# Mutating an antibody Fv against a thioredoxin-like protein

The target is a thioredoxin-like fold domain-containing protein from Campylobacterales.

Target sequence: MKTILLVSFLFGSILMIKEQSLLKTETMTYEKALAISKQNNKPIMLKLTANNCKFCLKMENEVLSDIGVKSLLDENFITVSFNVDKEALPLNLEKSITPTFVFVDKNEKITSKLPGSWSKKDFIELLNNRI

Starting Fv, numbered sequentially along each chain: VH: QVQLKQSGPGLVQPGGSLSITCTVSGFSLTDSNIHWVRQSPGKGLEWLGVISSSGSPSYNTPFTSRLSINKDNSKSQVFFKMNSLQSNDTAIYYCAREDGEGGLTMAYWGQGTLVTVSA VL: DIQMTQSPVILSVSPGERVSFSCRASQSILQQLHWYQQRTNGSPRLLIKYALLRESGIPSRFSGSGSGTDFTLSINSVESEDIADYYCQQQGGLPYTFGAGTKLELK

Computed backbone of the complex, before any changes:
Amino acid sequence: MKTILLVSFLFGSILMIKEQSLLKTETMTYEKALAISKQNNKPIMLKLTANNCKFCLKMENEVLSDIGVKSLLDENFITVSFNVDKEALPLNLEKSITPTFVFVDKNEKITSKLPGSWSKKDFIELLNNRI
Amino acid sequence: QVQLKQSGPGLVQPGGSLSITCTVSGFSLTDSNIHWVRQSPGKGLEWLGVISSSGSPSYNTPFTSRLSINKDNSKSQVFFKMNSLQSNDTAIYYCAREDGEGGLTMAYWGQGTLVTVSA
Amino acid sequence: DIQMTQSPVILSVSPGERVSFSCRASQSILQQLHWYQQRTNGSPRLLIKYALLRESGIPSRFSGSGSGTDFTLSINSVESEDIADYYCQQQGGLPYTFGAGTKLELK
């Protein structure tokens, strides 16, 4: 009797940990990114993409997948992705050309908009100018 | 070599329609966005719209009711059509390609098409 | 609409001189500012993108600076081929707008 109750309590705790882990792997929302931005004093980079966006794929494959770029982003920014064909955009942003990178400070001020795909060298320079 | 070649000049009567074909070479329309800009005699440059590499157009708000941008990737052609022209639509019309980064910058320009709306 | 004010209307200089072109936005456009050159009977040519970045193939004598509302294009040593009209363009807000231009001429 008592041994069965202890095992049931352990399974309940494991399920709560799994749910917490699943919540941590969910897509980053703008509201969560803003909370983390305020907590860690890091600006937000919004990555605006679209369905069938060839330049979005080029940017992912040639620039954003680079380990140096990933490290620069992870250390200095909170990255949030939006598909403009599937989602409403935050901050009253209008749909336009994709990809577009929008930089937002912890006070929700848009500090920069960078439409288009970028060479790795130029994108690193643009990121460094926004730290 | 990147080139954008536009169809020749036009004379349009008030209320008429304008059609310009921009034929591209040295790149694929599936890899580029194509912008349209006009320049009025003695006036400034005005951005009209863009067609994305995926074929989605975006228009400057005052033109949304009368402007249509389409393309045929296999023919390397972009089609600009504007309706209900008036005398203040007299301008040189340009197609332009971005700098190869897929943005809103306009790095490569066609030769321009002079369009005159008769008074 | 965001108004782009360019000054002066005309710049007259000798070859080898340094020149600066001013562009002012009616409200902050961050760094969403591009510069174009247009020679007589030519199409516009992109020089500087996003206020600071020189387009590929543009001579190093051209540079851009500024952020917010005040922007400058500079040529550190003018050459005769630089005779043209120069336009700034903003992409900080719709509709995208151009300045009226500054004419560069040689004395």
């Amino acid at each position: 009797m008592k041994t069965i109750l202890l095992v049931s309590f352990l399974f309940g705790s494991i399920l709560m940990i799994k749910e917490q882990s699943l919540l941590k792997t969910e897509t980053m929302t703008y509201e969560k990114a803003l909370a983390i931005s305020k907590q860690n004093n890091k600006p937000i980079m919004l990555k605006l993409t679209a369905n069938n966006c060839k330049f979005c794929l080029k940017m992912e494959n040639e620039v954003l997948s680079d380990i140096g770029v990933k490290s620069l982003l992870d250390e200095n920014f909170i990255t949030v992705s939006f598909n403009v064909d599937k989602e409403a955009l935050p901050l009253n942003l209008e749909k336009s050309i994709t990809p577009t990178f929008v930089f937002v400070d912890k006070n929700e001020k848009i500090t920069s908009k960078l439409p288009g795909s970028w060479s790795k060298k130029d994108f690193i320079e643009l990121l460094n100018n926004r730290i | 070599q990147v080139q954008l070649k536009q169809s020749g000049p036009g004379l349009v009567q008030p209320g008429g329609s304008l059609s310009i074909t921009c034929t591209v070479s040295g790149f694929s329309l599936t890899d580029s966005n194509i912008h349209w800009v006009r320049q009025s005699p003695g006036k400034g440059l005005e951005w009209l719209g863009v067609i994305s590499s995926s074929g989605s157009p975006s228009y400057n708000t005052p033109f949304t009711s009368r402007l249509s941008i389409n393309k045929d990737n296999s023919k390397s052609q972009v089609f600009f059509k504007m309706n209900s022209l008036q005398s203040n639509d007299t301008a040189i019309y340009y197609c332009a390609r971005e700098d190869g980064e897929g943005g809103l910058t306009m790095a490569y320009w066609g030769q321009g098409t002079l369009v005159t709306v008769s008074a | 609409d965001i108004q782009m004010t360019q000054s002066p209307v005309i710049l007259s200089v000798s070859p080898g001189e340094r020149v600066s072109f001013s562009c002012r936005a009616s409200q902050s456009i961050l760094q969403q500012l591009h510069w174009y050159q247009q020679r007589t009977n030519g199409s516009p040519r992109l020089l500087i993108k996003y206020a600071l970045l020189r387009e590929s193939g543009i001579p190093s004598r051209f540079s851009g600076s500024g952020s917010g509302t005040d922007f400058t294009l500079s040529i550190n040593s003018v050459e005769s081929e630089d005779i043209a009209d120069y336009y700034c363009q903003q992409q900080g807000g719709l509709p995208y707008t151009f300045g009226a231009g500054t004419k560069l001429e040689l004395k």

The structures and binding effects described here may be plausible, but all are computed and none is measured.

## VH CDR3 and the target around Ser117

Mutant 1. In the starting design, our first baseline, VH Glu101 hydrogen-bonds through its backbone to target Ser117. What follows from changing VH glutamate 101 to valine?

Result: The mutant is expected to be a much stronger binder and becomes the baseline. The valine only brushes target Phe55, Lys58, Ser117 and Ser119, while VL Gln31 gains hydrogen bonds to target Ser112 and the Thr111 backbone. A shorter side chain may let the whole Fv settle more comfortably.

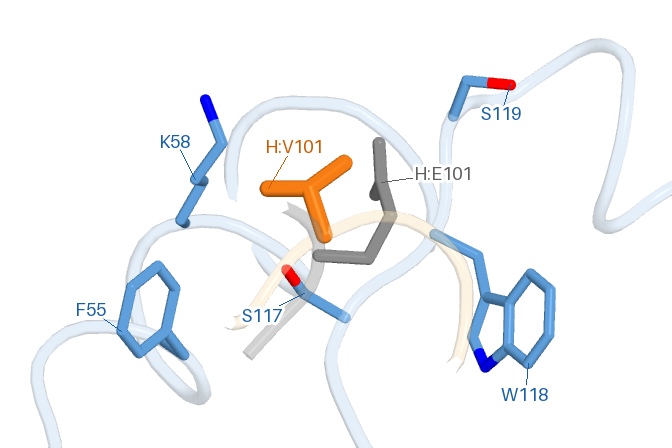
VH glutamate 101 to valine near target Phe55, Lys58 and Ser117, with the old side chain gray, the new one orange and target residues blue. Here and below, any dashes link polar atoms that lie close in one sampled model; the text follows the consensus of the predictions, so the two can differ.

Mutant 2. VH Leu104 rests on target Ile97 and Pro115, and VL Gln32 now grazes target Lys113 and Pro115. What happens with VH leucine 104 to tyrosine plus VL glutamine 32 to leucine?

Result: This is a poorer predicted binder, so the baseline stays. The tyrosine keeps the old packing, adds target Gly116 and hydrogen-bonds to the Thr98 backbone. VL Leu32 lies against target Lys113. Losing a polar side chain at VL 32 may outweigh these additions, though this pair alone cannot show it.

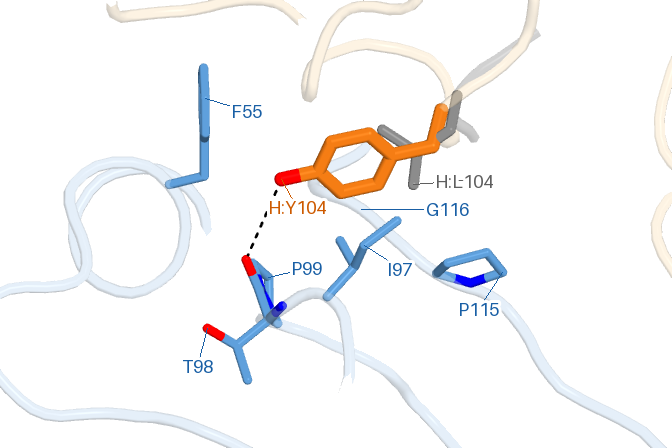
VH leucine 104 to tyrosine, with target Ile97, Thr98, Pro115 and Gly116.

Mutant 3. VH Gly103 lightly touches target Pro115, Ser117 and Trp118. How does VH glycine 103 to arginine fare?

Result: It brings a large predicted loss and is dropped. The arginine meets target Trp118 and bonds to the Ser117 backbone, but VH Gly102 loses its backbone bond to that serine, and VH Leu104 leaves target Ile97 and Pro115. The loop probably cannot house a bulky side chain here without strain.

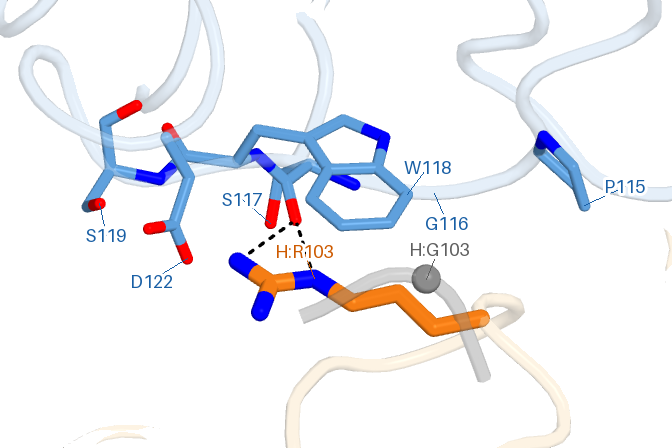
VH glycine 103 to arginine, with target Pro115, Ser117 and Trp118.

Mutant 4. What does VH leucine 104 to tyrosine do alone, at the position lying on target Ile97 and Pro115?

Result: Predicted binding is essentially unchanged, and leucine stays. The tyrosine covers the same residues plus target Gly116. Since it is tolerated, the loss in mutant 2 likely stems from VL glutamine 32 to leucine, alone or in combination.

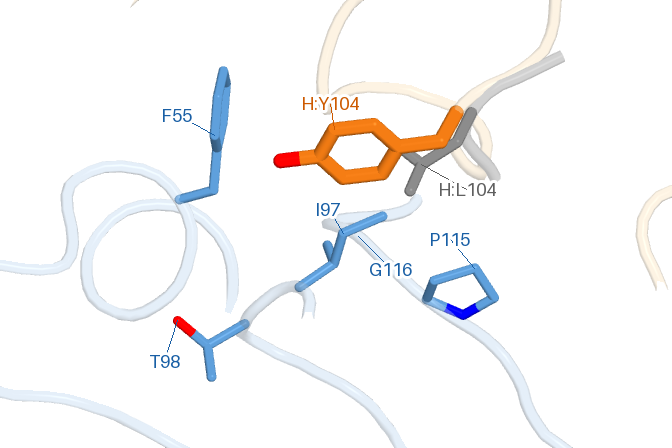
VH leucine 104 to tyrosine, beside target Ile97, Pro115 and Gly116.

## The target's helices and the Ile97 patch

Mutant 5. VH Asp31 forms a salt bridge with target Lys54, and VL Leu52 sits against target Asn129. What comes of VH aspartate 31 to leucine with VL leucine 52 to valine?

Result: By the model, this mutant is far less likely to bind, and it is set aside. It has no reliable placement on the target. Leucine cannot form the salt bridge and valine has less reach, so either mutation could be responsible.

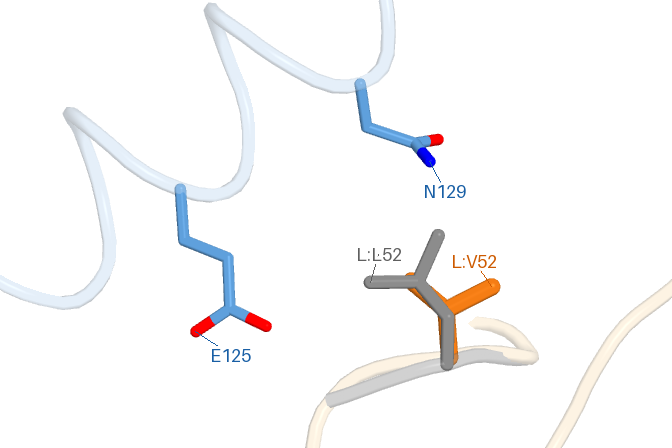
VL leucine 52 to valine, with target Glu125 and Asn129.

Mutant 6. With VH Asp31 paired to target Lys54 and VH Leu104 on target Ile97 and Pro115, what about VH aspartate 31 to glutamate plus VH leucine 104 to histidine?

Result: The predicted loss is large, and the baseline holds. The model settles on no convincing complex. Glutamate keeps the charge but may be too long, or histidine may be too polar for the nonpolar patch.

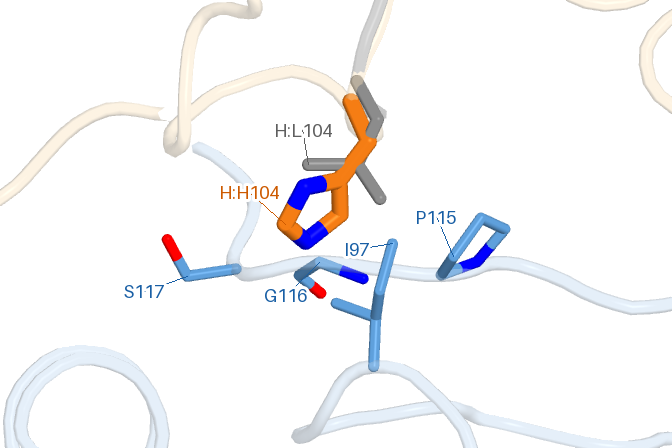
VH leucine 104 to histidine, with target Ile97 and Pro115.

Mutant 7. VH Gly100 makes faint contact with target Phe55 and Ser117, while VL Leu52 leans on target Asn129. What is the effect of VH glycine 100 to phenylalanine together with VL leucine 52 to phenylalanine?

Result: A far better predicted binder emerges, and both mutations join the baseline. VH Phe100 packs against target Phe55 and Ile97 and makes a backbone bond with Ser117. VL Phe52 spreads over target Glu125, Leu126 and Asn129. VL Gln31 trades its bonds to target Thr111 and Ser112 for bonding to Asn129. Both rings plausibly cover unused nonpolar surface, but their shares cannot be separated.

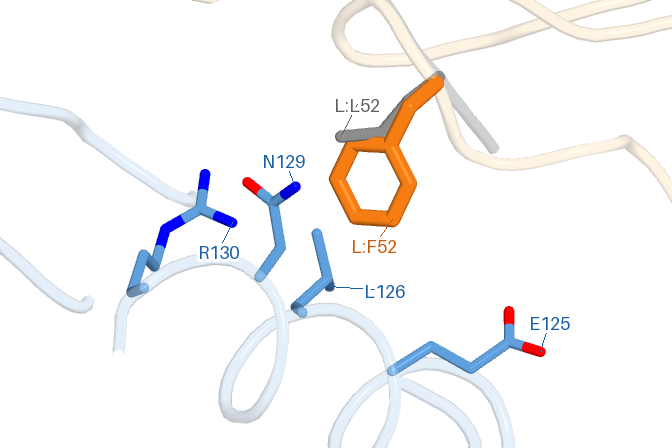
VL leucine 52 to phenylalanine, with target Glu125, Leu126 and Asn129.

## The target's strand and adjoining loop

Mutant 8. VL Leu30 covers target Ile110, Thr111 and Ser112, and VL Gln31 hydrogen-bonds to target Asn129 and Arg130. How do VL leucine 30 to threonine and VL glutamine 31 to methionine affect the design?

Result: It is expected to be a weaker binder, so neither is kept. The threonine no longer packs against target Ile110, and the methionine merely skims Thr111, Asn129 and Arg130. Reduced packing and lost hydrogen bonds may both contribute.

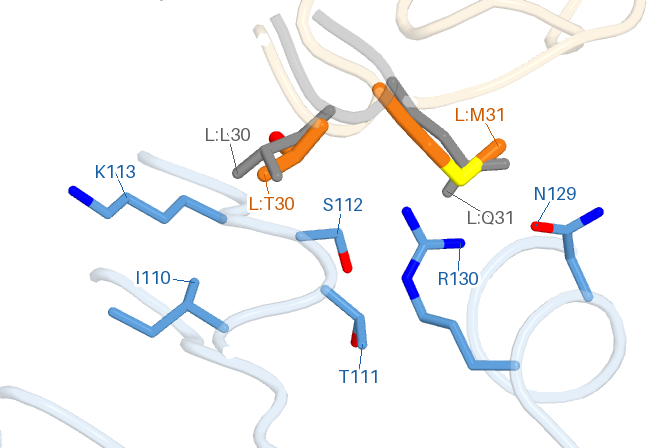
VL leucine 30 to threonine and glutamine 31 to methionine, with target Ile110, Thr111, Asn129 and Arg130.

Mutant 9. In the current baseline, VH Gly103 still grazes target Pro115, Ser117 and Trp118. What does VH glycine 103 to arginine do in this setting?

Result: It again gives a much poorer predicted binder, and glycine remains. The arginine lies on target Trp118, and this time nothing is lost elsewhere, so the contacts do not explain the drop. The loop may need glycine's small size or backbone freedom.

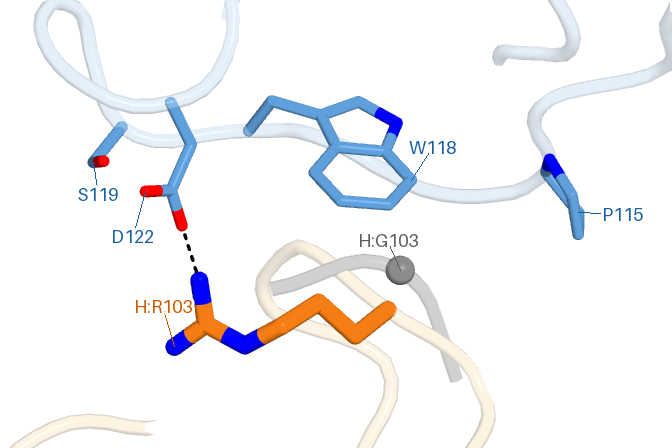
VH glycine 103 to arginine, with target Pro115, Trp118 and Asp122.

Mutant 10. VH Gly102 bonds backbone to backbone with target Ser117, and VH Gly103 brushes target Pro115, Ser117 and Trp118. What follows from VH glycine 102 to alanine plus VH glycine 103 to leucine?

Result: Binding is much less likely, by the model, and the pair is discarded. No dependable bound structure is found. This fits a loop that needs glycine, although the two positions are not tested separately here.

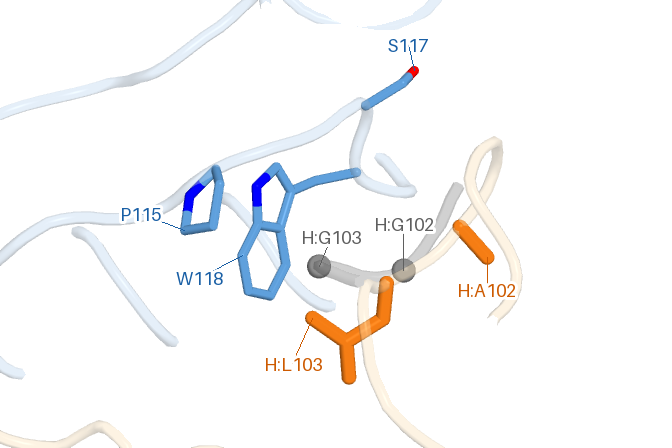
VH glycine 102 to alanine and glycine 103 to leucine, with target Pro115, Ser117 and Trp118.

Mutant 11. VL Tyr50 lies against target Leu114, Pro115 and Trp118, and VL Phe52 against target Glu125, Leu126 and Asn129. What happens with VL tyrosine 50 to isoleucine and VL phenylalanine 52 to serine?

Result: A predicted loss leaves the baseline in place. The isoleucine retains only target Trp118, and the serine scarcely reaches the helix. VH Phe100 also slips off target Ile97, while VL Gln31 shifts back to target Thr111 and Ser112. The smaller side chains probably leave nonpolar surface uncovered.

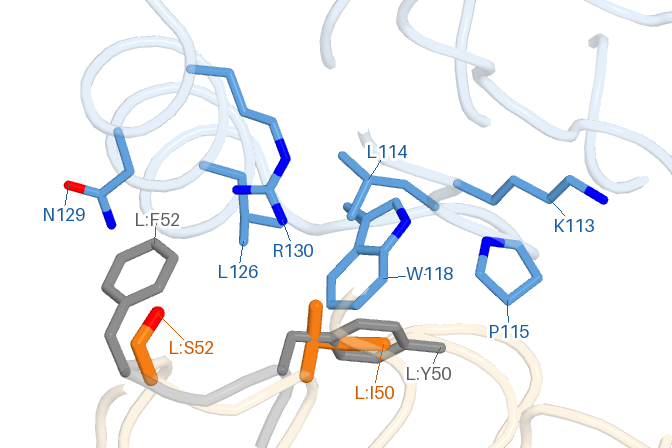
VL tyrosine 50 to isoleucine and phenylalanine 52 to serine, with target Leu114, Trp118, Leu126 and Asn129.

Mutant 12. VH Thr105 has no lasting contact with the target, and VL Gln32 just reaches target Lys113. What do VH threonine 105 to arginine and VL glutamine 32 to asparagine do together?

Result: They give a predicted gain, and both enter the baseline. VL Asn32 hydrogen-bonds to the target Lys113 backbone, and VH Leu104 gains a backbone bond with target Pro115. The shorter amide may be better placed. The arginine makes no steady contact itself but could help by shaping its loop.

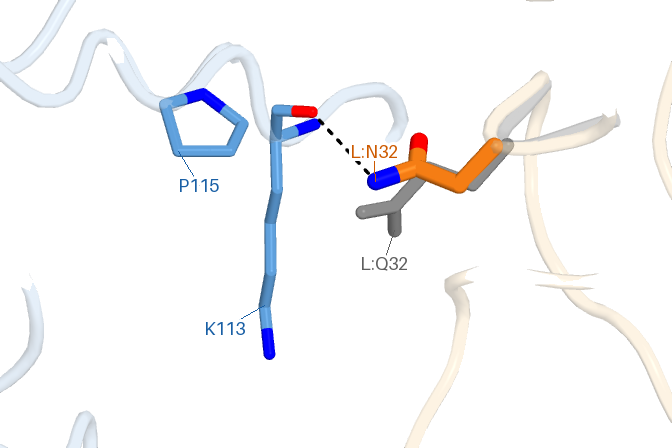
VL glutamine 32 to asparagine, with target Lys113 and Pro115.

## The helix faces and their neighbors

Mutant 13. VH Gly102 holds a backbone bond with target Ser117, and VL Phe52 covers target Glu125, Leu126 and Asn129. How does VH glycine 102 to leucine with VL phenylalanine 52 to glutamate fare?

Result: The mutant is a poorer predicted binder and is not kept. The leucine touches target Ser119 but gives up the Ser117 bond. The glutamate hydrogen-bonds to target Asn129 and forms a salt bridge with Arg130, while VL Tyr50 loses target Leu114. The new polar contacts apparently do not repay the lost packing and backbone bond.

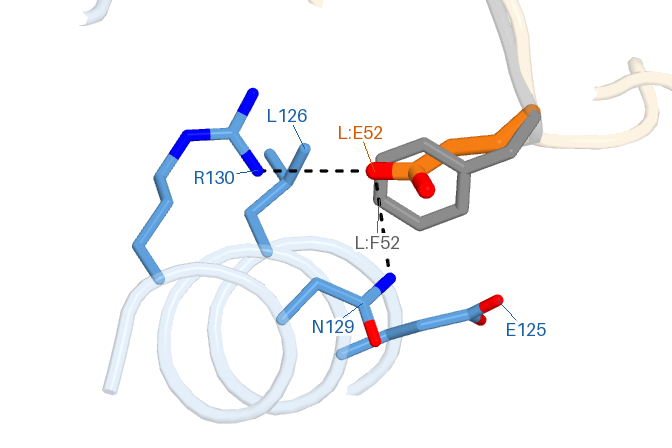
VL phenylalanine 52 to glutamate, with target Leu126, Asn129 and Arg130.

Mutant 14. VL Leu30 rests on target Ile110, Thr111 and Ser112, and VL Leu53 on target Trp118, Asp122, Glu125 and Leu126. What comes of VL leucine 30 to asparagine plus VL leucine 53 to glutamate?

Result: A much weaker binder is expected, so both leucines stay. The model cannot place this mutant with confidence. Both mutations remove nonpolar surface, and the glutamate may also be repelled by target Asp122 and Glu125.

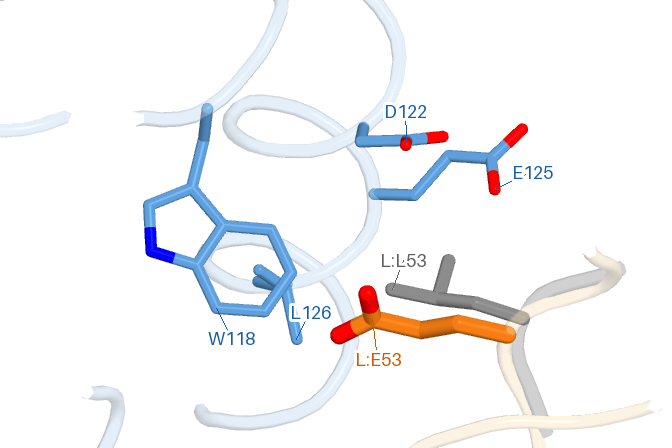
VL leucine 53 to glutamate, laid onto the earlier design's pose, with target Trp118, Asp122, Glu125 and Leu126.

Mutant 15. VH Ser53 makes no consistent target contact, while VH Val101 now packs against target Phe55 and Lys58. What about VH serine 53 to leucine with VH valine 101 to aspartate?

Result: The mutant is about as likely to bind, by the model, and the baseline is retained. VH Leu53 finds no steady partner. The aspartate loses target Phe55 but forms a salt bridge with Lys58, perhaps an even trade. This suggests that charge alone does not explain mutant 1.

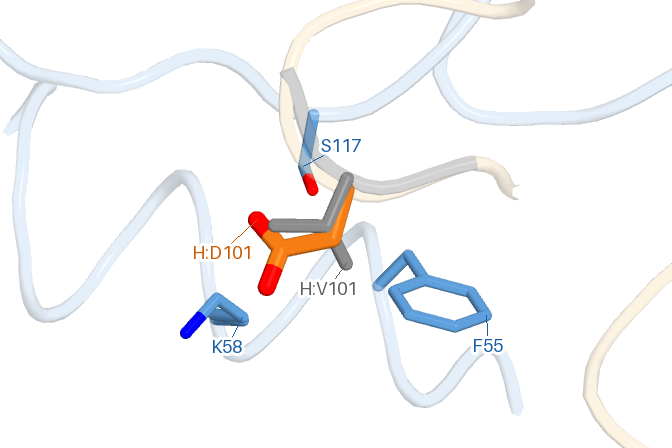
VH valine 101 to aspartate, with target Phe55, Lys58 and Ser117.

Mutant 16. VH Phe100 contacts target Phe55, Ile97 and the Ser117 backbone, and VL Tyr50 contacts target Leu114, Pro115 and Trp118. What follows from VH phenylalanine 100 to glutamine and VL tyrosine 50 to leucine?

Result: The pair is dropped after a large predicted loss. The glutamine only grazes target Ser117, and the leucine exchanges target Pro115 for Leu126. VH Arg105 reaches target Trp118, but VH Asp31 loses target Phe55 and VH Leu104 loses its backbone bond. The rings may support neighboring contacts as well as their own.

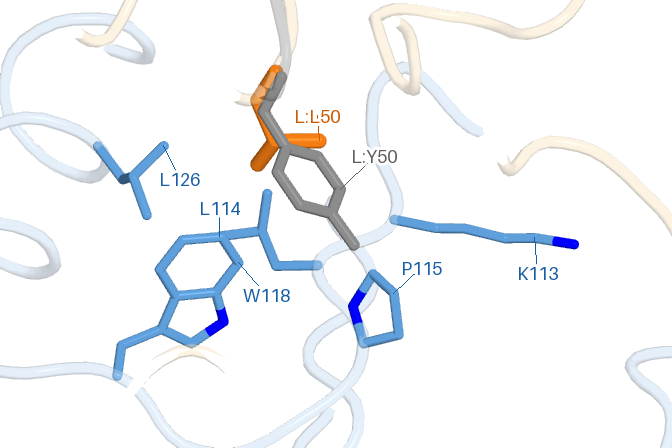
VL tyrosine 50 to leucine, with target Leu114, Pro115, Trp118 and Leu126.

Mutant 17. VL Leu30 lies along target Ile110 to Ser112, and VL Leu53 among target Trp118, Asp122, Glu125 and Leu126. What is the effect of VL leucine 30 to histidine plus VL leucine 53 to lysine?

Result: This is a far poorer predicted binder, and the baseline stands. The histidine keeps the packing and bonds to the target Ile110 backbone. The lysine forms salt bridges with target Asp122 and Glu125 but leaves Trp118 and Leu126, and VL Lys49 loses its own bridge to that aspartate. Lost nonpolar packing is a likely cause, though the histidine may share the cost.

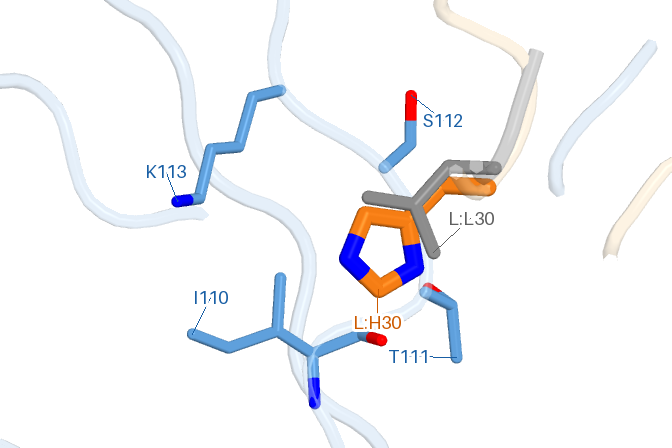
VL leucine 30 to histidine, with target Ile110, Thr111 and Ser112.

## The whole interface

The best design is mutant 12, expected to be a much stronger binder than the start. It carries VH glycine 100 to phenylalanine, glutamate 101 to valine and threonine 105 to arginine, with VL glutamine 32 to asparagine and leucine 52 to phenylalanine.

Final sequence: VH: QVQLKQSGPGLVQPGGSLSITCTVSGFSLTDSNIHWVRQSPGKGLEWLGVISSSGSPSYNTPFTSRLSINKDNSKSQVFFKMNSLQSNDTAIYYCAREDFVGGLRMAYWGQGTLVTVSA VL: DIQMTQSPVILSVSPGERVSFSCRASQSILQNLHWYQQRTNGSPRLLIKYAFLRESGIPSRFSGSGSGTDFTLSINSVESEDIADYYCQQQGGLPYTFGAGTKLELK

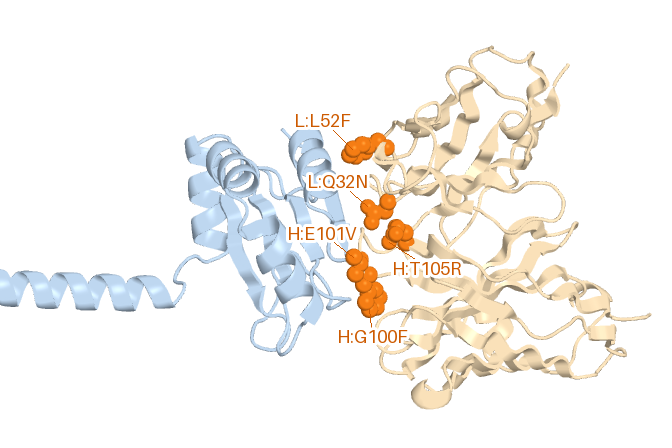
The final complex, with the target pale blue, the binder pale orange and side chains that differ from the start as orange spheres.

The predictions favor broad nonpolar packing, although much of the evidence comes from paired mutations. Aromatic rings suit VH 100 against target Phe55 and Ile97, VL 50 against target Leu114, Pro115 and Trp118, and VL 52 on the helix around target Leu126. Leucine suits VL 30, VL 53 and VH 104, the last also accepting tyrosine. VH 101 appears to prefer a short side chain, valine or aspartate.

They also favor well-placed polar groups: VH Asp31 by target Lys54, VL Gln31 by target Asn129 and Arg130, VL Asn32 at the target Lys113 backbone, and glycines at VH 102 and 103 bonding to the target Ser117 backbone. The changes to avoid, by these predictions, are adding bulk at those glycines, shrinking the rings, and trading packing at VL 52 or 53 for charge, even where a salt bridge can form.